The chemical problem at this site is to cover a run of aromatic and aliphatic side chains, many of them on β-strands, while satisfying the polar side chains and backbone groups between them. The target is an archaeal DUF424 family protein, possibly a single domain of it, and the binder is a nanobody. All structures and binding effects here are computed, and none is measured.

Target sequence: MQKEKFIAWLKQFSHPVGHTIAACDLPLLGRTLTLNSNGKEISVNAGFYGGKKVTKDELIFHLKRGDFLNLIGQEVVTTAEEIGAAHKESKVFLSSENDEEVPHVQVYKMKI

Starting nanobody: EVQLVESGGGLVQAGGSLRLSCVASGIILNNYAIAWYRQPPGNERDWVATILPDGTHYADSVKGRFTVSRDNAKNTLYLQMNSLEPEDTATYYCWDLFTGIWGQGTLVTVSS

In silico complex, binder last:
Amino acid sequence: MQKEKFIAWLKQFSHPVGHTIAACDLPLLGRTLTLNSNGKEISVNAGFYGGKKVTKDELIFHLKRGDFLNLIGQEVVTTAEEIGAAHKESKVFLSSENDEEVPHVQVYKMKI
Amino acid sequence: EVQLVESGGGLVQAGGSLRLSCVASGIILNNYAIAWYRQPPGNERDWVATILPDGTHYADSVKGRFTVSRDNAKNTLYLQMNSLEPEDTATYYCWDLFTGIWGQGTLVTVSS
Repeated sequence: MQKEKFIAWLKQFSHPVGHTIAACDLPLLGRTLTLNSNGKEISVNAGFYGGKKVTKDELIFHLKRGDFLNLIGQEVVTTAEEIGAAHKESKVFLSSENDEEVPHVQVYKMKI
Repeated sequence: EVQLVESGGGLVQAGGSLRLSCVASGIILNNYAIAWYRQPPGNERDWVATILPDGTHYADSVKGRFTVSRDNAKNTLYLQMNSLEPEDTATYYCWDLFTGIWGQGTLVTVSS
């Protein structure tokens, strides 16, 4: 029996033009981060990211099926890059109160 | 943080036209997907239209009468509403698919 380790918070939103997947690393939920490029605050809002805890395999399942991805954190962003759901060049960086660098990416999957 | 502010609502006679604006601040990247919703008095919010990088999408009830456009330099989304009917009376909201943020709404009243 394999032990499952949760790595992220994830929430799915369904709307007429597709599905949005909002996911963040577990420690980030509820935090306020600062966008490095302009100093503006970004809240890791529980109403948007705080659906359920997911394992890496569950995260991958949702990342592959979502049409719009909003991802915050090293774990969720790296996972999206590994499976090709996000390009490395698309991410931006946020800063925590402790000056830790936090990647963030928004993805719109092009229909080809 | 993303903030969305709708404006341009008001009183208009049936058959008239009105243009709504949705000004986004704290924009998080070059491309975003924003939807227009409306809430008729005493009813649930209904989807109206969505702008995406690959095009715009409309509810059947507004096709041919409403047009969404955007001005990226002003971070502004527009909803051009033509041939207005009393059934179009509602509070109109914009909603950001990537952050889950709603605007505060702008009231449109169409009199017969």

Numbering is sequential along each chain and follows no antibody scheme. Each candidate is compared with the parent sequence, the best design up to that point.

The first replacement is Gly26Gln in CDR1, where the glycine only grazes the target's Lys40. Predicted affinity for the target is essentially unchanged. The glutamine rests against Lys40, but a contact with such a flexible side chain is probably worth little. The parent sequence stays.

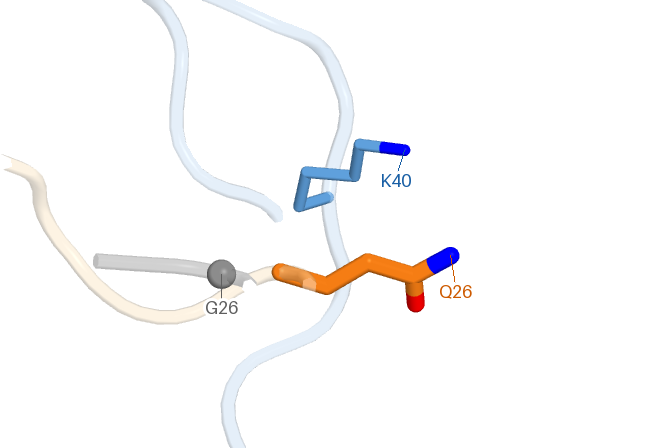
Gly26Gln beside the target's Lys40, with the old side chain in gray, the new one in orange and target residues in blue. Dashes in these pictures mark polar contacts in a single prediction; some don't hold up in repeat predictions, and the text doesn't count them.

Pro53Met replaces a CDR2 proline that lies against the target's Tyr108. Basically, it moves modelled binding nowhere, and it is not kept. Methionine retains the contact and adds a backbone hydrogen bond to Tyr108, while the binder's Leu97 loses its backbone bond to the target's Thr20. The gain and loss may cancel.

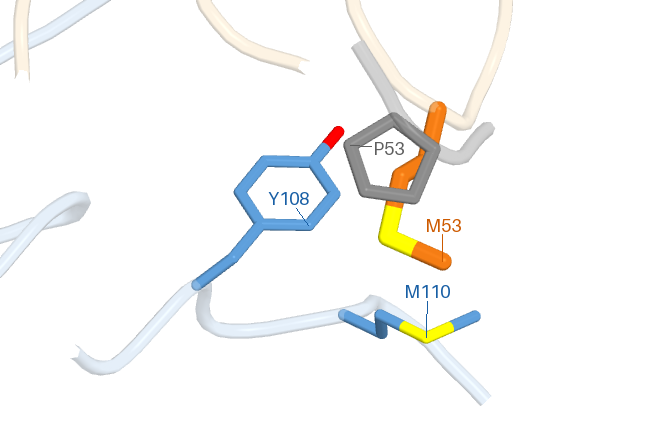
Pro53Met with the target's Tyr108 and Met110.

Leu52Val shortens a CDR2 side chain that touches the target's Val17, Phe68 and Tyr108. The predicted interaction is greatly reinforced, and this candidate becomes the parent sequence. Valine gives up Val17 but keeps both aromatic rings. The binder's Asp54 gains a hydrogen bond to the backbone of the target's Lys111, and its Ala33 meets Phe68. A compact, β-branched residue plausibly lets the loop settle closer to the target.

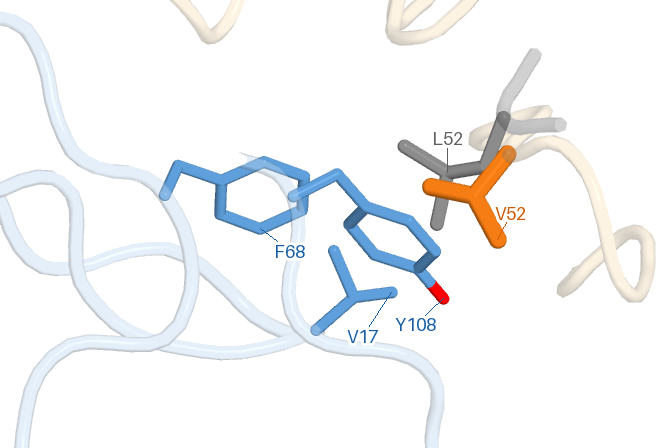
Leu52Val with the target's Val17, Phe68 and Tyr108.

Gly100Gln adds a side chain in CDR3, where the glycine just brushes the target's Phe48. The variant shows a computed loss in affinity and is set aside. Glutamine lies against the target's Phe13 and Phe48 but makes no hydrogen bond. Covering an amide without giving it a partner may cost more than the contacts return.

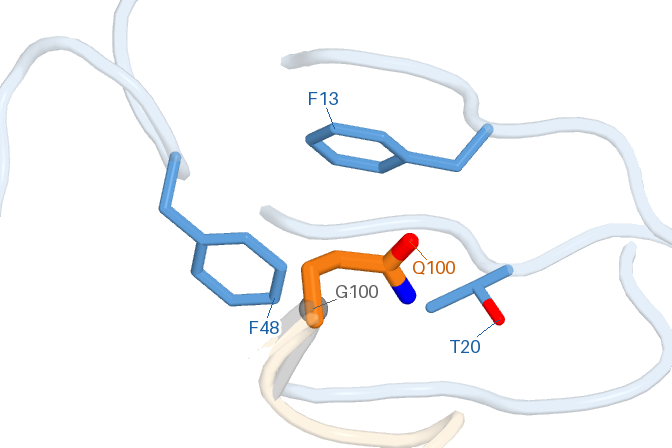
Gly100Gln with the target's Phe13, Thr20 and Phe48.

The binder is next altered by Leu97Thr in CDR3. The leucine contacts the target's His15 and Phe68, and its backbone bonds to Thr20. The modelled grip is loosened sharply, so leucine stays. Threonine keeps His15 and the backbone bond but no longer reaches Phe68, which suggests that hydrophobic contact with that ring matters a great deal.

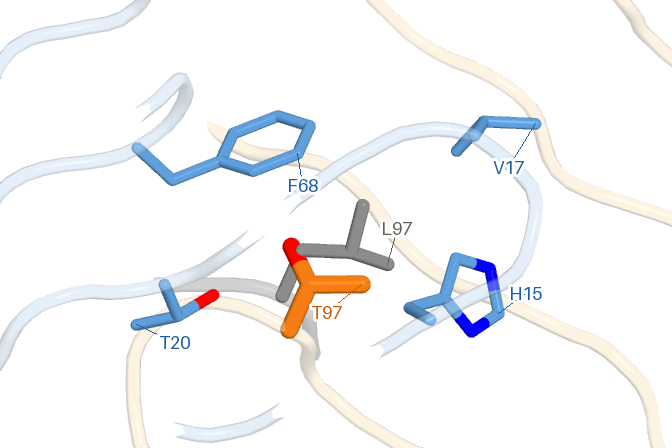
Leu97Thr with the target's His15, Val17, Thr20 and Phe68.

Consider Thr99Met, at a CDR3 position in faint contact with the target's Phe48, Asn70 and Gln106. It is predicted to worsen binding and is dropped. Methionine engages those residues no more closely, and the binder's Ile27 even gains a contact with the target's Leu35. The contacts do not explain the loss.

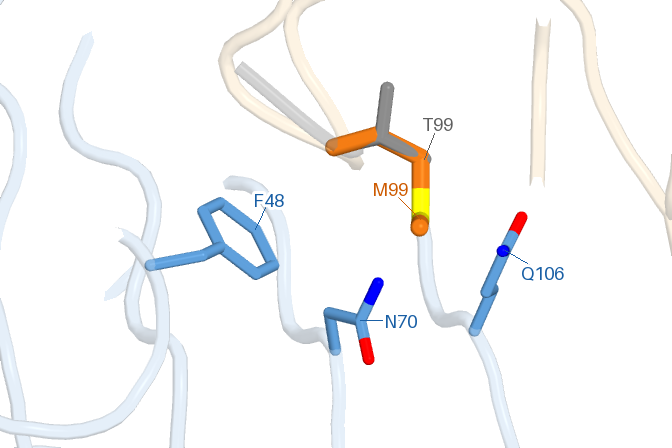
Thr99Met with the target's Phe48, Asn70 and Gln106.

Asp54Asn removes a charge from CDR2. The aspartate lies against the target's Tyr108 and Met110 and hydrogen bonds to Tyr108 and the Lys111 backbone. Predicted affinity is reduced, and aspartate is retained. Asparagine keeps both bonds but loses the close packing with Tyr108. A carboxylate is generally the stronger acceptor, and its charge may also suit the nearby lysine.

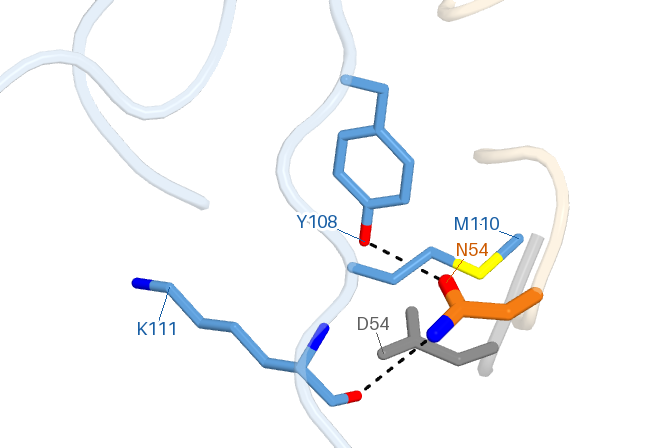
Asp54Asn with the target's Tyr108, Met110 and Lys111.

Pro53Val and Phe98Tyr come together. The proline touches the target's Tyr108, while the CDR3 phenylalanine sits among Phe68, Gln106, Val107 and Tyr108, with a backbone bond to Asn70. The pair pushes computed binding downward, and neither is kept. Valine adds a contact with Met110 and tyrosine a bond to the Tyr108 backbone, but the binder's Asp54 loses both Met110 and Lys111. That loss may outweigh the additions, though either replacement could be responsible.

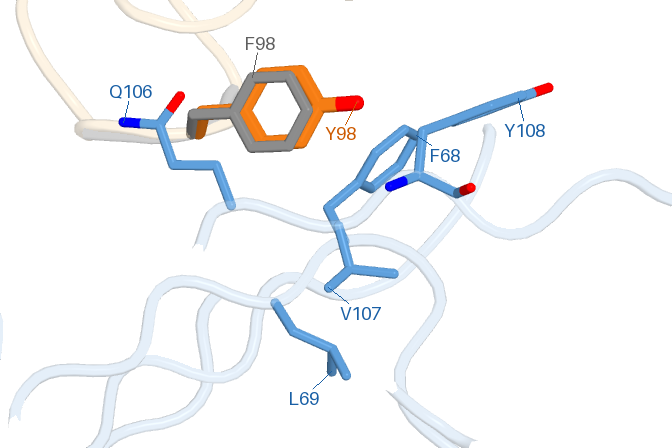
Phe98Tyr with the target's Phe68, Leu69, Gln106, Val107 and Tyr108.

Another candidate combines Ile34Met, at a CDR1 residue with no stable target contact, and Val52Leu, where valine meets the target's Phe68 and Tyr108. The modelled interaction is badly undermined, and the parent sequence stands. Methionine also makes no stable contact. Leucine keeps both rings, but the bond from the binder's Asp54 to Lys111 disappears. The earlier result at position 52 points to leucine, although the methionine cannot be cleared.

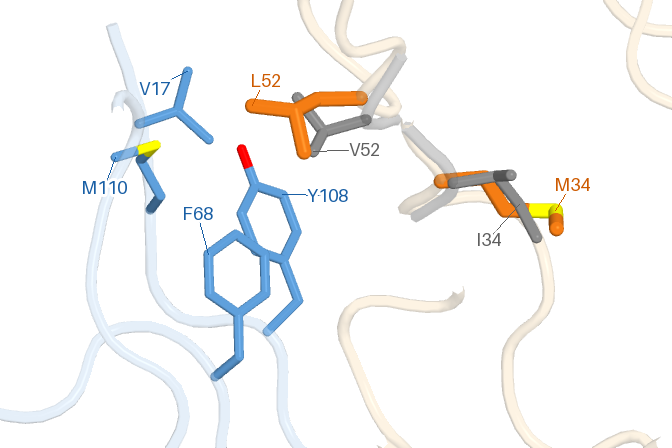
Val52Leu and Ile34Met, with the target's Val17, Phe68, Tyr108 and Met110.

Trp95Phe shrinks a CDR3 ring that rests on the target's His15. This variant brings a predicted gain in affinity and becomes the parent sequence. Phenylalanine keeps His15, and the binder's framework Trp47 regains contact with the target's Val17. The smaller ring probably preserves the aromatic contact while letting its neighbours fit more closely.

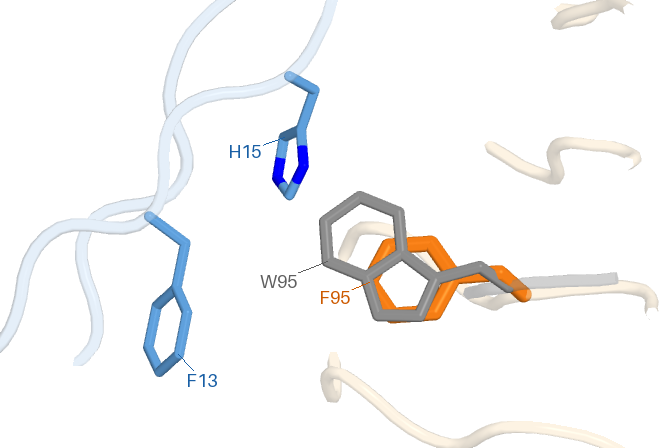
Trp95Phe with the target's Phe13 and His15.

CDR1 is altered by Leu29Asp and Asn30His. The leucine touches the target's Val92, His104 and Gln106, and the asparagine skims Gln106. The computed grip stays about as it was, and the pair is not adopted. Neither new residue holds a stable contact, and the binder's Ile27 leaves the target's Lys40 and Ile42. These contacts seem to contribute little in this parent sequence.

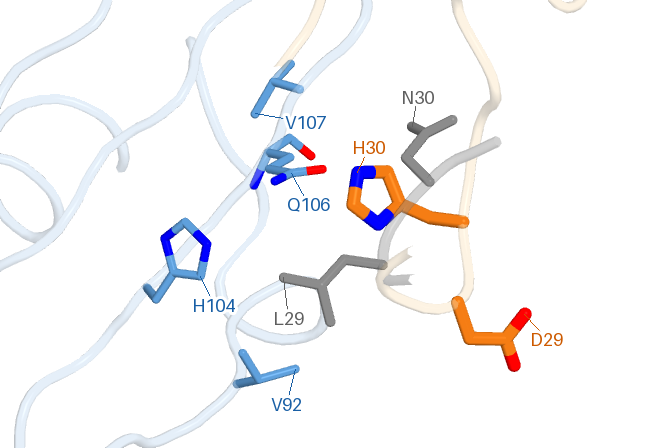
Leu29Asp and Asn30His with the target's Val92, His104, Gln106 and Val107.

Now consider Leu97Arg, again at the leucine that spans the target's His15 and Phe68. It is expected to worsen binding severely and is discarded. The complex cannot be modelled reliably, so no new contacts can be assigned. Taken with the threonine result, this suggests a space that suits a medium-sized nonpolar group and accommodates a long, charged one poorly.

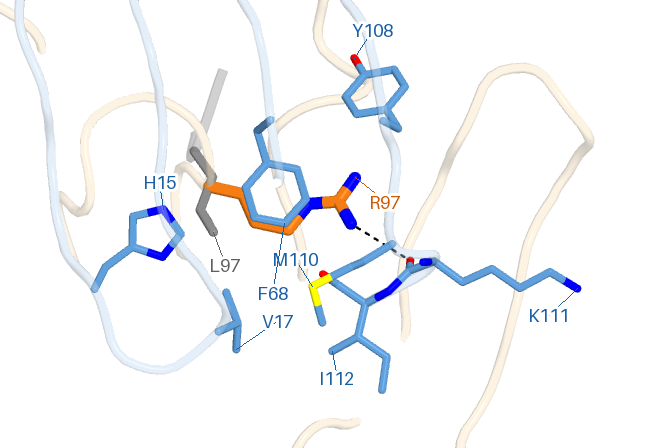
Leu97Arg with target residues including His15, Val17, Phe68 and Tyr108.

Tyr32Lys changes a CDR1 residue with no lasting target contact, and Phe95Trp accompanies it at the ring beside the target's His15. Predicted affinity is greatly reduced, and both are dropped. Lysine finds no partner. Tryptophan touches Phe13 as well as His15, but the binder's Trp47 loses Val17 and its Glu1 loses a bond to the target's Ser43 backbone. This fits the earlier preference for phenylalanine, though removing the tyrosine might also unsettle CDR1.

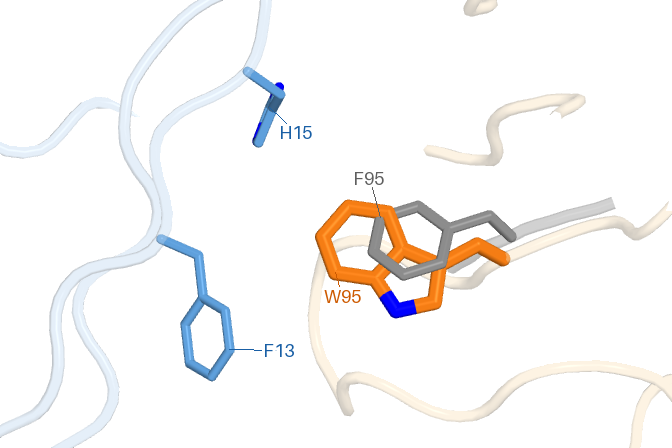
Phe95Trp with the target's Phe13 and His15.

Val52Leu is then made alone, at the valine against the target's Phe68 and Tyr108. It drives modelled binding steeply downward, so valine stays. Leucine reaches Val17 again, but the binder loses the bonds from Asp54 to Lys111 and from Glu1 to Ser43. Every design with leucine here lacks the Lys111 bond, which supports the idea that its extra length holds CDR2 out of place.

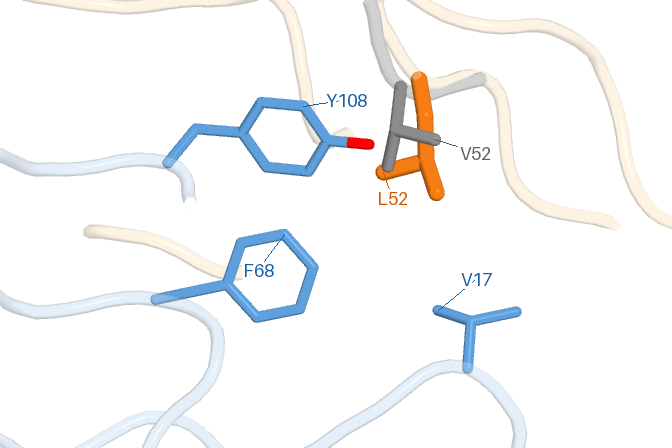
Val52Leu with the target's Val17, Phe68 and Tyr108.

Ala33Tyr enlarges a CDR1 residue whose methyl group meets the target's Phe68. The predicted interaction is severely weakened, and alanine is retained. No trustworthy binding arrangement emerges. The binder's Val52, Leu97 and Phe98 already crowd around Phe68, so there is probably no room for another ring.

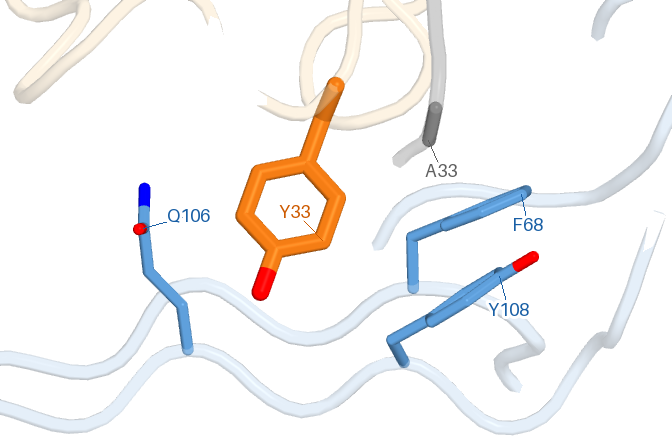
Ala33Tyr with the target's Phe68, Gln106 and Tyr108.

His57Met in CDR2 is paired with Phe95Thr. The histidine touches the target's Val17, and the phenylalanine touches His15. The variant shows a large computed loss in affinity and is not carried forward. Threonine makes no stable contact, methionine lies against Met110 and Ile112 instead, and contacts change as far away as the binder's N terminus. Giving up both the His15 and Val17 contacts may let the nanobody shift, but the two replacements cannot be judged separately.

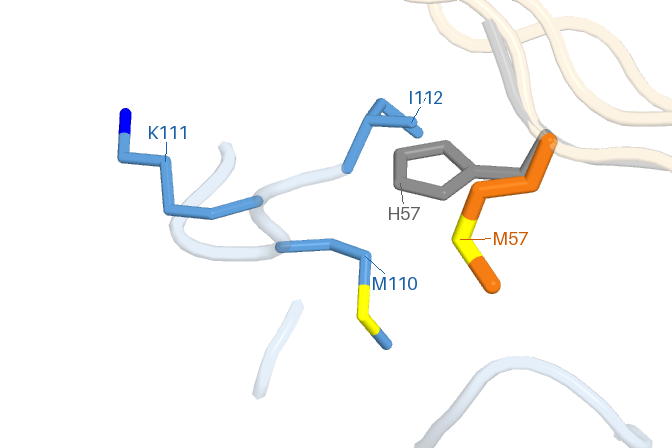
His57Met with the target's Met110, Lys111 and Ile112, the old binder being laid onto the new pose.

The binder is altered by Leu29Phe and Gly100Gln. The leucine contacts the target's Val92, His104 and Gln106, and the glycine grazes Phe48. The predicted grip is tightened, and both are kept. Phenylalanine extends to Val105, while the binder's Ile28 gains the target's Leu35 and its Asn31 bonds to the Gln106 backbone. Glutamine again meets Phe13 and Phe48, and now also hydrogen bonds to His15. It was unfavorable alone in an earlier parent sequence carrying Trp95, so either the new ring outweighs it or its amide benefits from having a partner. The candidates do not separate these explanations.

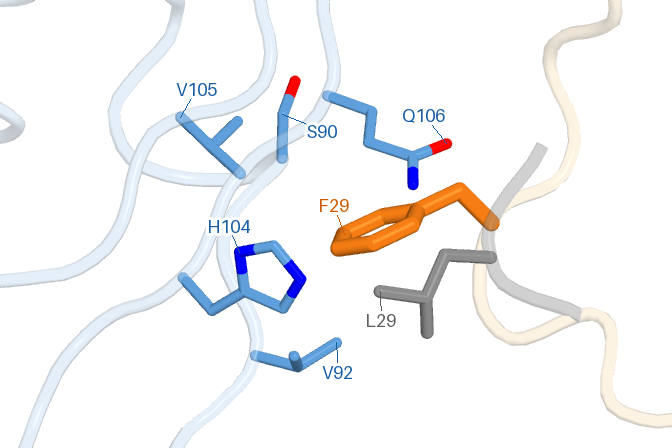
Leu29Phe with the target's Ser90, Val92, His104, Val105 and Gln106.

This candidate is the best overall. It carries Leu29Phe, Leu52Val, Trp95Phe and Gly100Gln, has a confidently modelled interface, and is predicted to bind far better than the starting nanobody.

Final sequence: EVQLVESGGGLVQAGGSLRLSCVASGIIFNNYAIAWYRQPPGNERDWVATIVPDGTHYADSVKGRFTVSRDNAKNTLYLQMNSLEPEDTATYYCFDLFTQIWGQGTLVTVSS

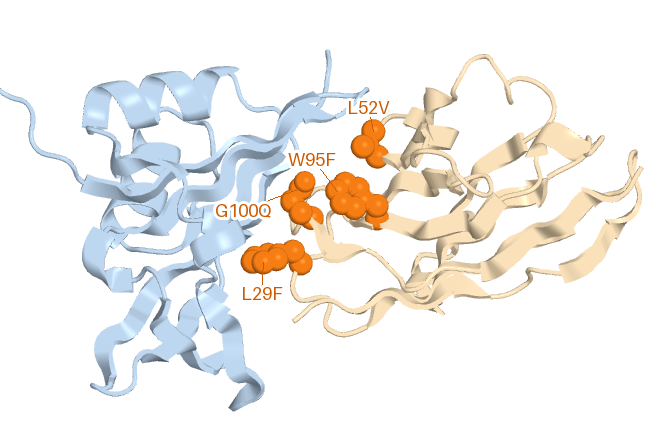
The whole final complex, with the target in pale blue, the binder in pale orange and the side chains that differ from the start as orange spheres.

The predictions favor a binder that fits closely around the target's Phe68, Tyr108 and His15. On the binder, that means a small Ala33, a compact Val52, a nonpolar Leu97 reaching both His15 and Phe68, and phenylalanine in preference to tryptophan at 95. Phe98 lies along the target strand from Gln106 to Tyr108, and Trp47, Thr50 and His57 cover the loop around the target's Val17. The favored polar contacts are a carboxylate at binder position 54, bonded to Tyr108 and the Lys111 backbone, and backbone bonds from Leu97 and Phe98 to the target's Thr20 and Asn70. At the margins, Phe29 and Gln100 are supported only as a pair.

The predictions disfavor leucine at binder position 52, a bulky ring at 33, a short polar or long charged residue at 97, asparagine at 54 and methionine at 99. Added contacts alone are a poor guide on this surface, where the modelled gains from single replacements come from smaller hydrophobic side chains that appear to let their neighbours sit better.